# Designing a nanobody against biphenyl 2,3-dioxygenase

Our target was biphenyl 2,3-dioxygenase from Chloroflexota, or possibly one domain of it: MSEFVKVATLDQIPAGGAKLVEIDDVRVALFNVEGQIYAIEDVCTHDGGPLVEGEIVNGHEVICPRHGARFDIRTGAALSLPAFEPTNTYAVRIEGQDVLLESPY

Our starting binder was this nanobody of 125 residues: QVQLQESGGGLVQPGGSLRLSCAASGLKGPFHVMGWFRQAPGKEREFVAMIARIRGIADYADSVKGRFTISRDNGKNTVYLQMDSLKPEDTAVYYCAATLRPSDYLREPEEYRSWGQGTQVTVSS

In silico complex, binder last:
């Protein structure tokens, strides 16, 4: 059973917002998509670039700032070149105002 | 729980070949770096090879460069070590190691979070 760790509170991630957190030396981008918190690894699978500061389009897609690969925030799926592979995703639990994240290991 | 399992070790004559495999299970996602270390009796564990998932960059110890090839299997989180032109000096327990930390070059064993149990490679006539 995976351990869950508090990494944020809900007020830190308003709707349409994003927050970078780090757990066990893994960078994870948290996104609030229509009231639901999703977690993808903050790593573009094309070149390793960060995703958390990327432009959000269509409400649930993030554009890697380096070369423009789009990723589905909800699933980690690579939606456009130059990325082919999904970025890692992590389970999120909400307990009261606390945002808990599945440990990567 | 993340587990790494090596296979493919054995006894081979000098000049022969072996292919080691390491499969990961219990993962949250693909490791960013996978690699191989080895430990001969009475010696410290030493770096052999690593491969980064992003851009596929591989790095090798000088002692194996040109003879060993590391590769990974897309979609299976599996790493392979093709060992050609084996010498008695290659005799060791070979350990698979992995980390979720992205890096293009990672030779230090303390930087790898996950380790296999090891597989014996013996090169002898």
């Amino acid at each position: 059973m995976s351990e869950f760790v508090k990494v944020a509170t809900l007020d830190q991630i308003p709707a349409g917002g994003a927050k970078l957190v780090e757990i066990d030396d893994v960078r994870v981008a948290l996104f609030n998509v229509e009231g639901q918190i999703y977690a993808i690894e903050d790593v573009c699978t094309h070149d390793g670039g960060p995703l958390v500061e990327g432009e959000i389009v269509n409400g649930h897609e993030v554009i890697c700032p380096r070369h423009g690969a789009r990723f589905d925030i909800r699933t980690g799926a690579a939606l456009s070149l130059p990325a082919f592979e999904p970025t890692n995703t992590y389970a999120v639990r909400i307990e009261g105002q606390d945002v808990l994240l599945e440990s990567p290991y | 729980q993340v587990q790494l399992q090596e296979s493919g070790g054995g006894l081979v004559q000098p000049g022969g070949s072996l292919r080691l495999s390491c499969a990961a299970s219990g993962l949250k996602g693909p490791f960013h770096v996978m690699g191989w270390f080895r430990q001969a009796p009475g010696k410290e564990r030493e770096f052999v090879a690593m491969i980064a998932r992003i851009r596929g960059i591989a790095d090798y110890a000088d002692s194996v460069k040109g003879r060993f090839t590391i590769s990974r299997d897309n979609g299976k989180n599996t790493v392979y070590l093709q060992m050609d032109s084996l010498k008695p000096e290659d005799t060791a327990v070979y350990y698979c190691a992995a980390t979720l930390r992205p890096s293009d070059y990672l030779r230090e064993p303390e930087e790898y979070r996950s380790w296999g149990q090891g597989t014996q490679v013996t090169v002898s006539s």

Let's begin with the site, numbering each chain sequentially, with no antibody scheme. The target offered a surface made mostly of loops and rich in acidic residues: D24, D25, E41, D47, E85 and E102. Among these lay polar residues such as T45 and N88, and more hydrophobic ones such as V26, V43, Y90, P104 and Y105.

The nanobody met this surface with all of its binding loops, the CDRs. In CDR1, K28 paired with target E102, and H32 hydrogen-bonded to target E41. In CDR2, R53 paired with target E85, while I54 rested on the target loop around T45. In CDR3, T99, L100 and R113 gathered around target Y105.

Everything you will hear, structures and binding effects alike, was predicted from computer models of the interface and never measured. In each round a script edited the best binder so far, which I'll call the working design.

## Round 1: K28R

We scored the K28R variant, and the predicted verdict was inconsequential. In CDR1, the lysine had leaned against target E102 and formed a salt bridge with it, and the arginine did just the same. Either long, positive side chain apparently served this acid. We stayed with the starting sequence.

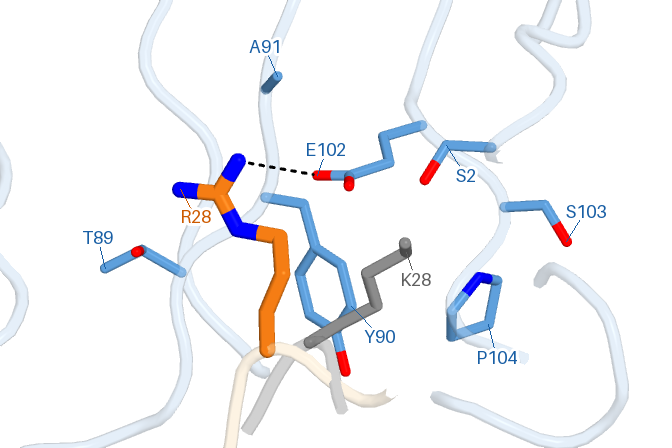
K28R is shown near target Y90, E102 and P104, with the old side chain gray, the new one orange and the target's residues blue. Here and below, any dashes link polar atoms that lie close in one sampled model; the description keeps to bonds found in a majority of the models.

## Round 2: S114L

For the binder in complex with the target, S114L was predicted to enhance affinity. The serine in CDR3 had only grazed target Y105, whereas leucine settled against it, plausibly because a larger hydrophobic side chain could cover more of the aromatic ring.

Other contacts shifted too and may have contributed. Binder K28 stopped packing against target E102 and hydrogen-bonded to the backbone of target S103, while binder R55 bonded to the backbone of target D47. Binder R113 exchanged its backbone hydrogen bond to target D24 for a salt bridge. S114L entered the working design.

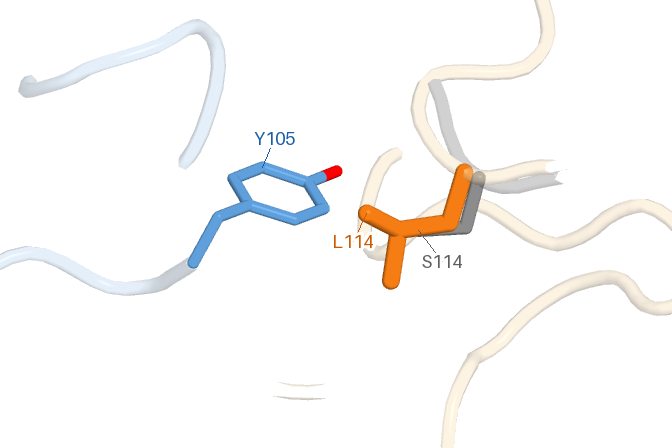
S114L is shown beside target Y105.

## Round 3: R55Y

The R55Y variant was predicted to bind the target worse. This CDR2 arginine had hydrogen-bonded to the backbone of target D47, and tyrosine merely lay against that residue. The bond from binder K28 to target S103 also disappeared. A neutral ring was probably a poor substitute for a positive charge beside an aspartate, and we kept R55.

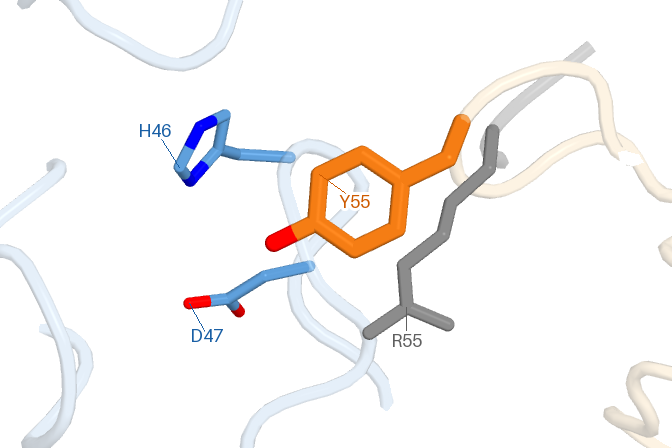
R55Y is shown with target H46 and D47.

## Round 4: G29R

The G29R edit seemed, in the model, to help. Glycine, having no side chain, had scarcely reached target N88 from CDR1. Arginine stretched along target N88 and Y90, hydrogen-bonded to the backbone of target T89 and P104, and formed a salt bridge with target E102.

Elsewhere, binder V2 came against target Y105, while binder K28 and H32 lost some packing. The likely gain came from filling unused space with a long side chain that delivered a positive charge to an acid. We carried G29R forward alongside S114L.

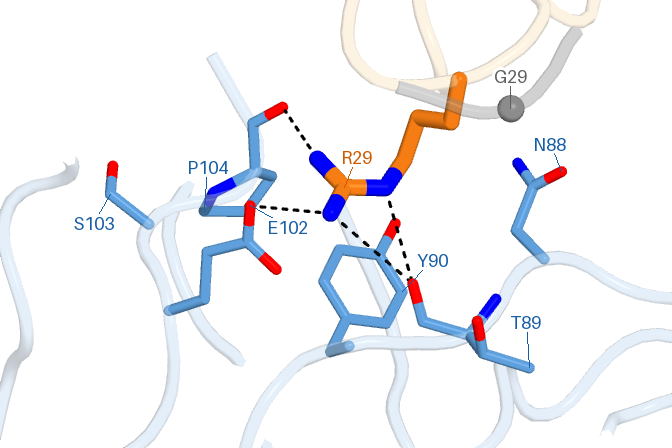
G29R is shown among target N88, T89, Y90, E102 and P104.

## Round 5: R101Y

When we scored R101Y, the computed verdict was strongly detrimental. The arginine in CDR3 had rested against target D25, and with tyrosine there the nanobody could not be placed reliably on the target. That left no new contacts to read, although I would infer that a flexible, positive side chain suited the aspartate better than a bulky ring. R101 stayed.

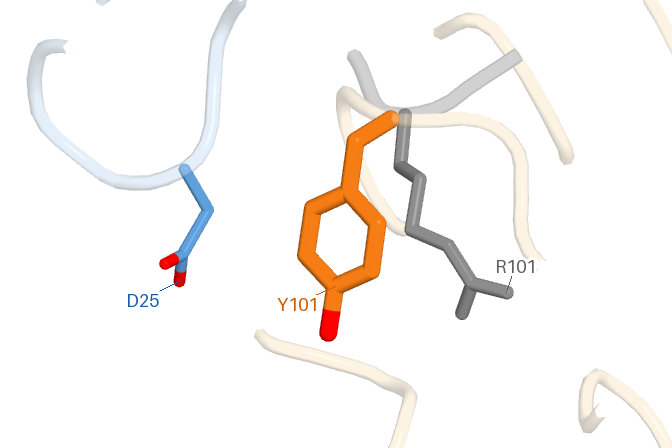
R101Y is shown next to target D25.

## Round 6: T99L

In the modelled complex, T99L reduced affinity by a large margin. In the working design, this CDR3 threonine hydrogen-bonded to target D25. Leucine, with no hydroxyl, only brushed target D25 and Y105, and the backbone of binder P30 lost its bond to target N88.

New contacts from binder H32, R101 and R113 did not compensate. The position appeared to need a small polar side chain, and we kept the threonine.

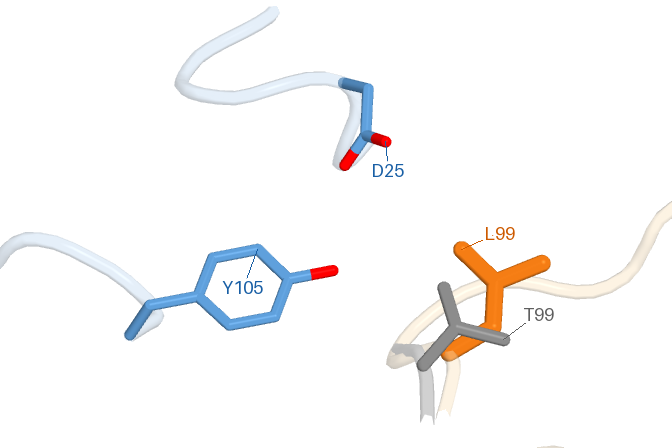
T99L is shown with target D25 and Y105.

## Round 7: R29I+L114D

The R29I+L114D variant was expected to bind the target far worse, and it gave no trustworthy pose. In CDR1 it removed the arginine that reached target E102, and in CDR3 it replaced the leucine on target Y105 with a negative charge, facing an already acidic surface. Either edit could have done harm, and this round could not divide the blame. Neither was kept.

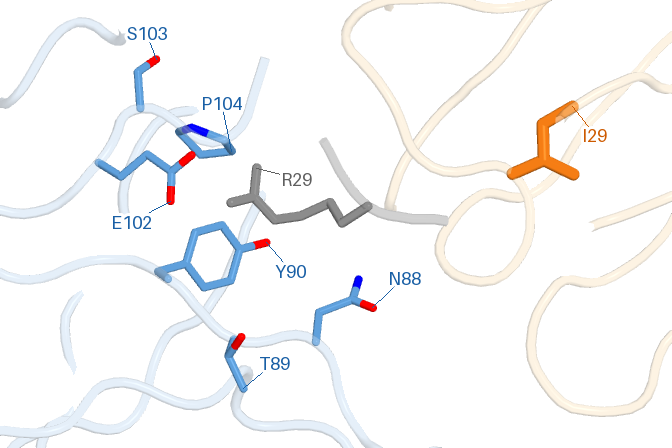
R29I is shown near target N88, Y90 and E102, with the variant laid onto the earlier design's pose.

## Round 8: H32Y

By the prediction, the H32Y edit seemed to hurt. Histidine in CDR1 had hydrogen-bonded to target E41. Tyrosine spread across target E41, V43 and N88 without making that bond, and binder T99 lost its bond to target D25. A well-placed polar group was apparently worth more here than broader contact. The working design retained H32.

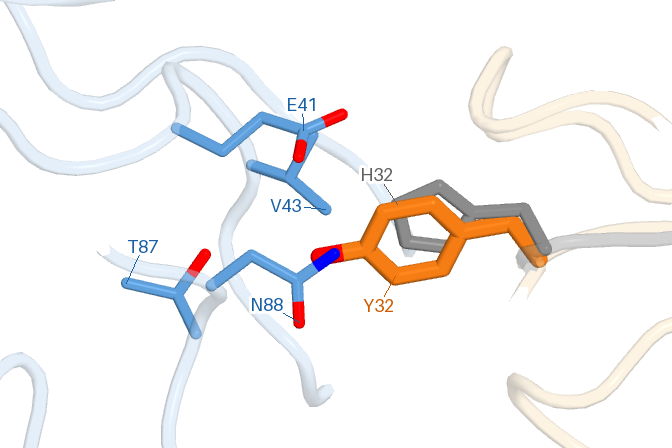
H32Y is shown among target E41, V43 and N88.

## Round 9: R55G

We scored R55G, and the predicted verdict was detrimental. By now this CDR2 arginine only skimmed target H46 and D47, and glycine made no lasting contact, so the contacts alone explained little. Arginine may have attracted the acidic surface from a distance, or glycine may have loosened the loop. We kept R55 again.

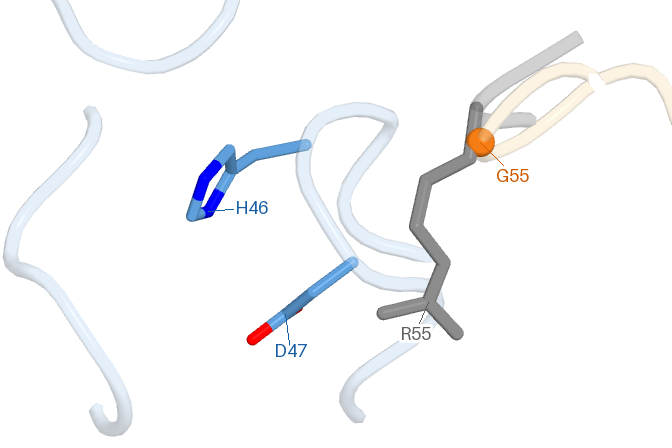
R55G is shown beside target H46 and D47.

## Round 10: L100I

For the binder on its target, L100I was computed to reduce affinity sharply. This CDR3 leucine had nestled against target V26, P104 and Y105, with its backbone hydrogen-bonded to that tyrosine. The isoleucine variant found no dependable binding position.

Notice how small the edit was: the same atoms, with the branch moved closer to the backbone. That suggested shape mattered here as well as hydrophobicity. L100 remained.

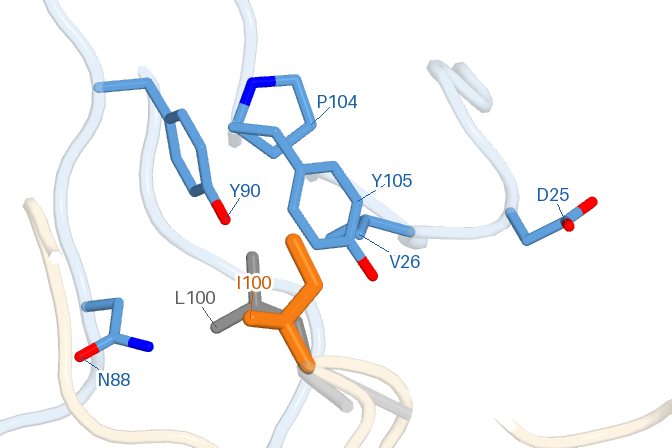
L100I is shown with target V26, P104 and Y105.

## Round 11: I54H+R113Y

The I54H+R113Y variant was predicted to bind the target much worse. In CDR2, isoleucine had lain against target T45 and D47, whereas histidine held only to T45, adding a bond to its backbone. In CDR3, the new tyrosine preserved the contact with target Y105 but gave up arginine's salt bridge to target D24. Binder T99 also lost its bond to target D25.

Lost packing, lost charge or both could have been responsible. We dropped the pair.

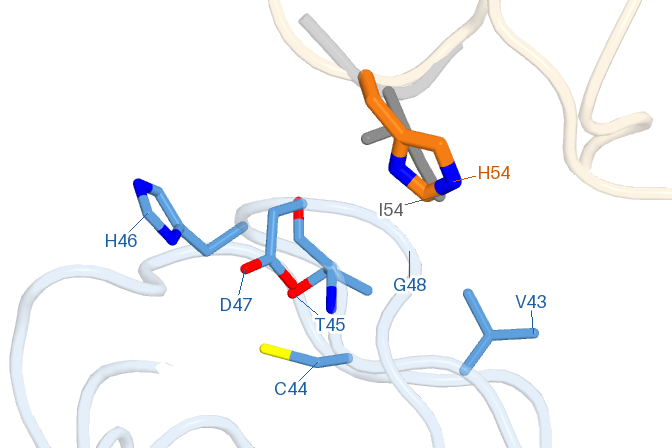
I54H is shown against the target loop from V43 to G48.

## Round 12: R29K

The R29K edit seemed to do next to nothing to predicted binding. Lysine in this CDR1 position preserved the packing against target N88 and Y90 and the salt bridge to target E102. It lacked arginine's bonds to the backbone of target T89 and P104, and binder P30 lost its bond to target N88.

Those hydrogen bonds therefore looked dispensable, provided reach and charge survived. With no gain, we stayed with R29.

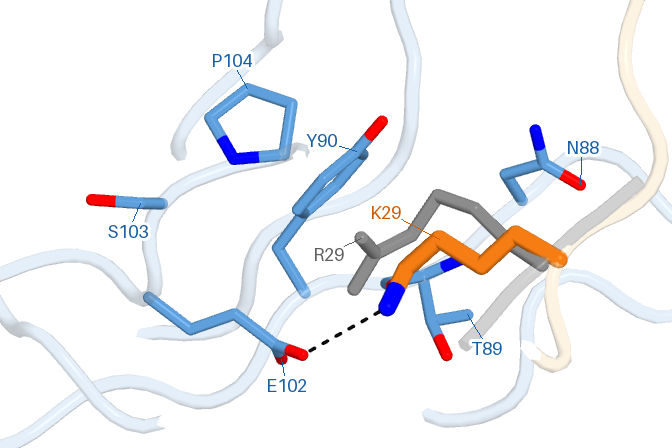
R29K is shown among target N88, T89, Y90, E102 and P104.

## Round 13: R29Y

Scoring R29Y returned a computed verdict of detrimental. Tyrosine still lay along target N88 and Y90 and bonded to the backbone of target T89, but its link to target E102 was a hydrogen bond in place of the salt bridge. The bond to target P104 went, as did the one from binder P30 to target N88.

Lysine had tolerated those last losses, which pointed to the missing charge as the likely cost. R29 stayed.

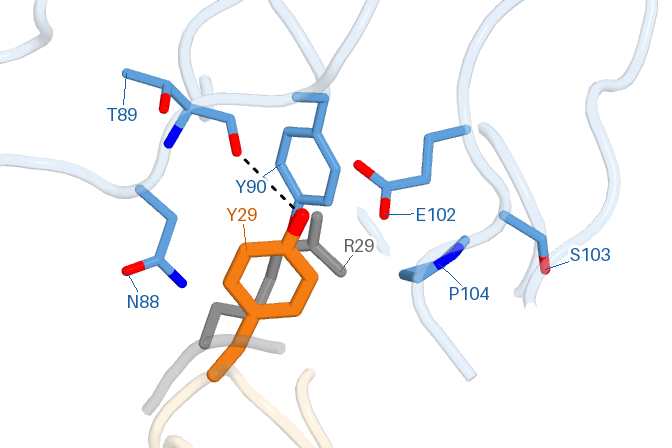
R29Y is shown with target N88, T89, Y90 and E102.

## Round 14: H32Q+R101K

For the modelled complex, H32Q+R101K was an affinity-enhancing change. Glutamine in CDR1 hydrogen-bonded to target E41, as histidine had, and lysine in CDR3 rested against target D25, as arginine had.

The contacts thus did not explain the gain. Each edit preserved its position's chemistry and perhaps refined the fit, but neither could be credited alone. Both joined the working design.

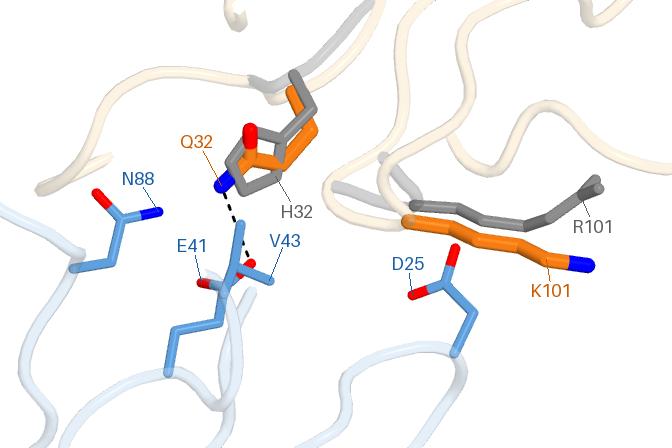
H32Q+R101K is shown with target D25, E41, V43 and N88.

## Round 15: I54K

The I54K variant was computed to bind the target far worse. The CDR2 isoleucine had fitted against target V43, T45 and D47. Lysine lay against target H46 and D47, leaving the valine and threonine behind.

You might have expected a positive charge to be welcome near an aspartate, but hydrophobic fit to this loop appeared to matter more. We kept I54.

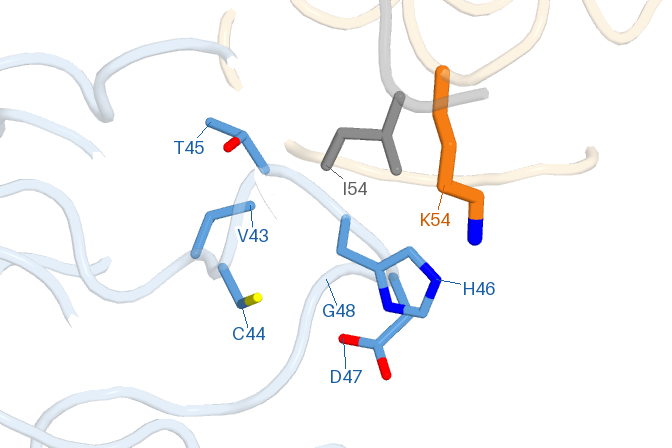
I54K is shown near target V43, T45, H46 and D47.

## Round 16: I54V+R113H

The I54V+R113H edits seemed to hurt predicted binding. The shorter valine in CDR2 still met target D47 but no longer reached target V43 or T45. Histidine in CDR3 stayed against target Y105 without the salt bridge to target D24. Each edit gave something up, so the cause could have been either or both. The working design was unchanged.

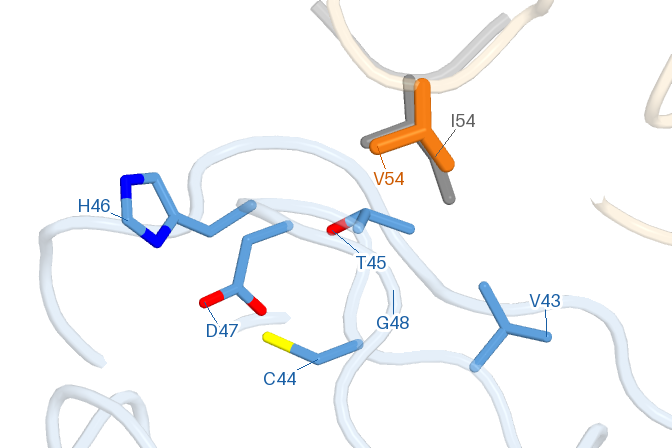
I54V is shown near target V43, T45 and D47.

## Round 17: P30F

We scored P30F, and the predicted verdict was beneficial. Before and after, this CDR1 position hydrogen-bonded through its backbone to target N88, so no direct contact of the new ring explained the result.

Elsewhere, binder R72 in the framework gained a salt bridge to target E85, and binder R53 lost a hydrogen bond to target N88. Replacing the rigid proline may have let the nanobody settle differently. We carried P30F forward.

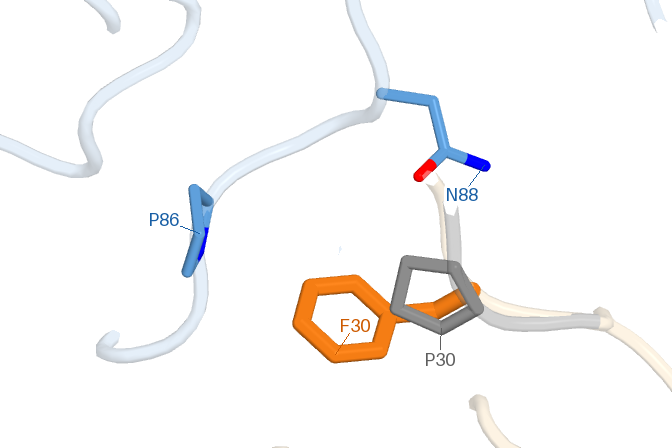
P30F is shown beside target P86 and N88.

## Round 18: R29I

For the binder in complex with the target, R29I was predicted to reduce affinity severely. Arginine had tied CDR1 to target N88, T89, Y90, E102 and P104, and with isoleucine no convincing complex emerged.

This time the edit came without L114D, so it was damaging on its own, presumably because a short, branched, neutral side chain offered neither reach nor charge. We kept R29.

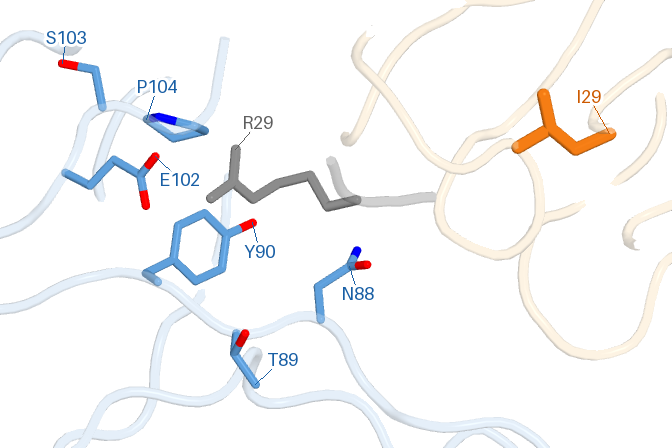
R29I is shown among target N88, Y90, E102 and P104, with the variant laid onto the earlier design's pose.

## The final design and what this target wants

The best design overall was the one from round 17, carrying G29R+P30F+H32Q+R101K+S114L. It was predicted to bind far better than the start, and its interface was modelled with confidence.

Here is its sequence: QVQLQESGGGLVQPGGSLRLSCAASGLKRFFQVMGWFRQAPGKEREFVAMIARIRGIADYADSVKGRFTISRDNGKNTVYLQMDSLKPEDTAVYYCAATLKPSDYLREPEEYRLWGQGTQVTVSS

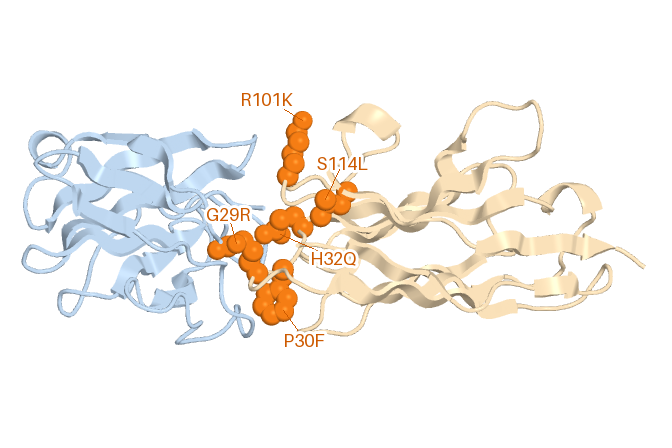
The whole final complex is shown with the target pale blue, the binder pale orange and the side chains that differ from the start as orange spheres.

So what should you take home? In CDR1, the predictions favored a long, positive side chain at binder position 29, arginine or lysine, lying along target N88 and Y90 to reach target E102. They favored a hydrogen-bonding partner for target E41 at position 32, and phenylalanine over proline at 30, perhaps for indirect reasons.

In CDR2, they favored isoleucine at 54 against target V43, T45 and D47, with arginine next door at 55. Binder R53 and framework R72 both paired with target E85 in the final model, though neither was tested by an edit.

In CDR3, the modelled interface centered on target Y105, with a small polar threonine at 99, leucines at 100 and 114, and arginine at 113, which was only ever replaced alongside another edit. Position 101 did best with a flexible, positive side chain near target D25.

The predictions argued against putting tyrosine in place of the charged or polar residues at 29, 32, 55 and 101. They also went against isoleucine at 29 or 100, leucine at 99, glycine at 55 and lysine at 54. On this acidic target, they favored positive charge where it could reach an acid without displacing a well-fitted hydrophobic side chain.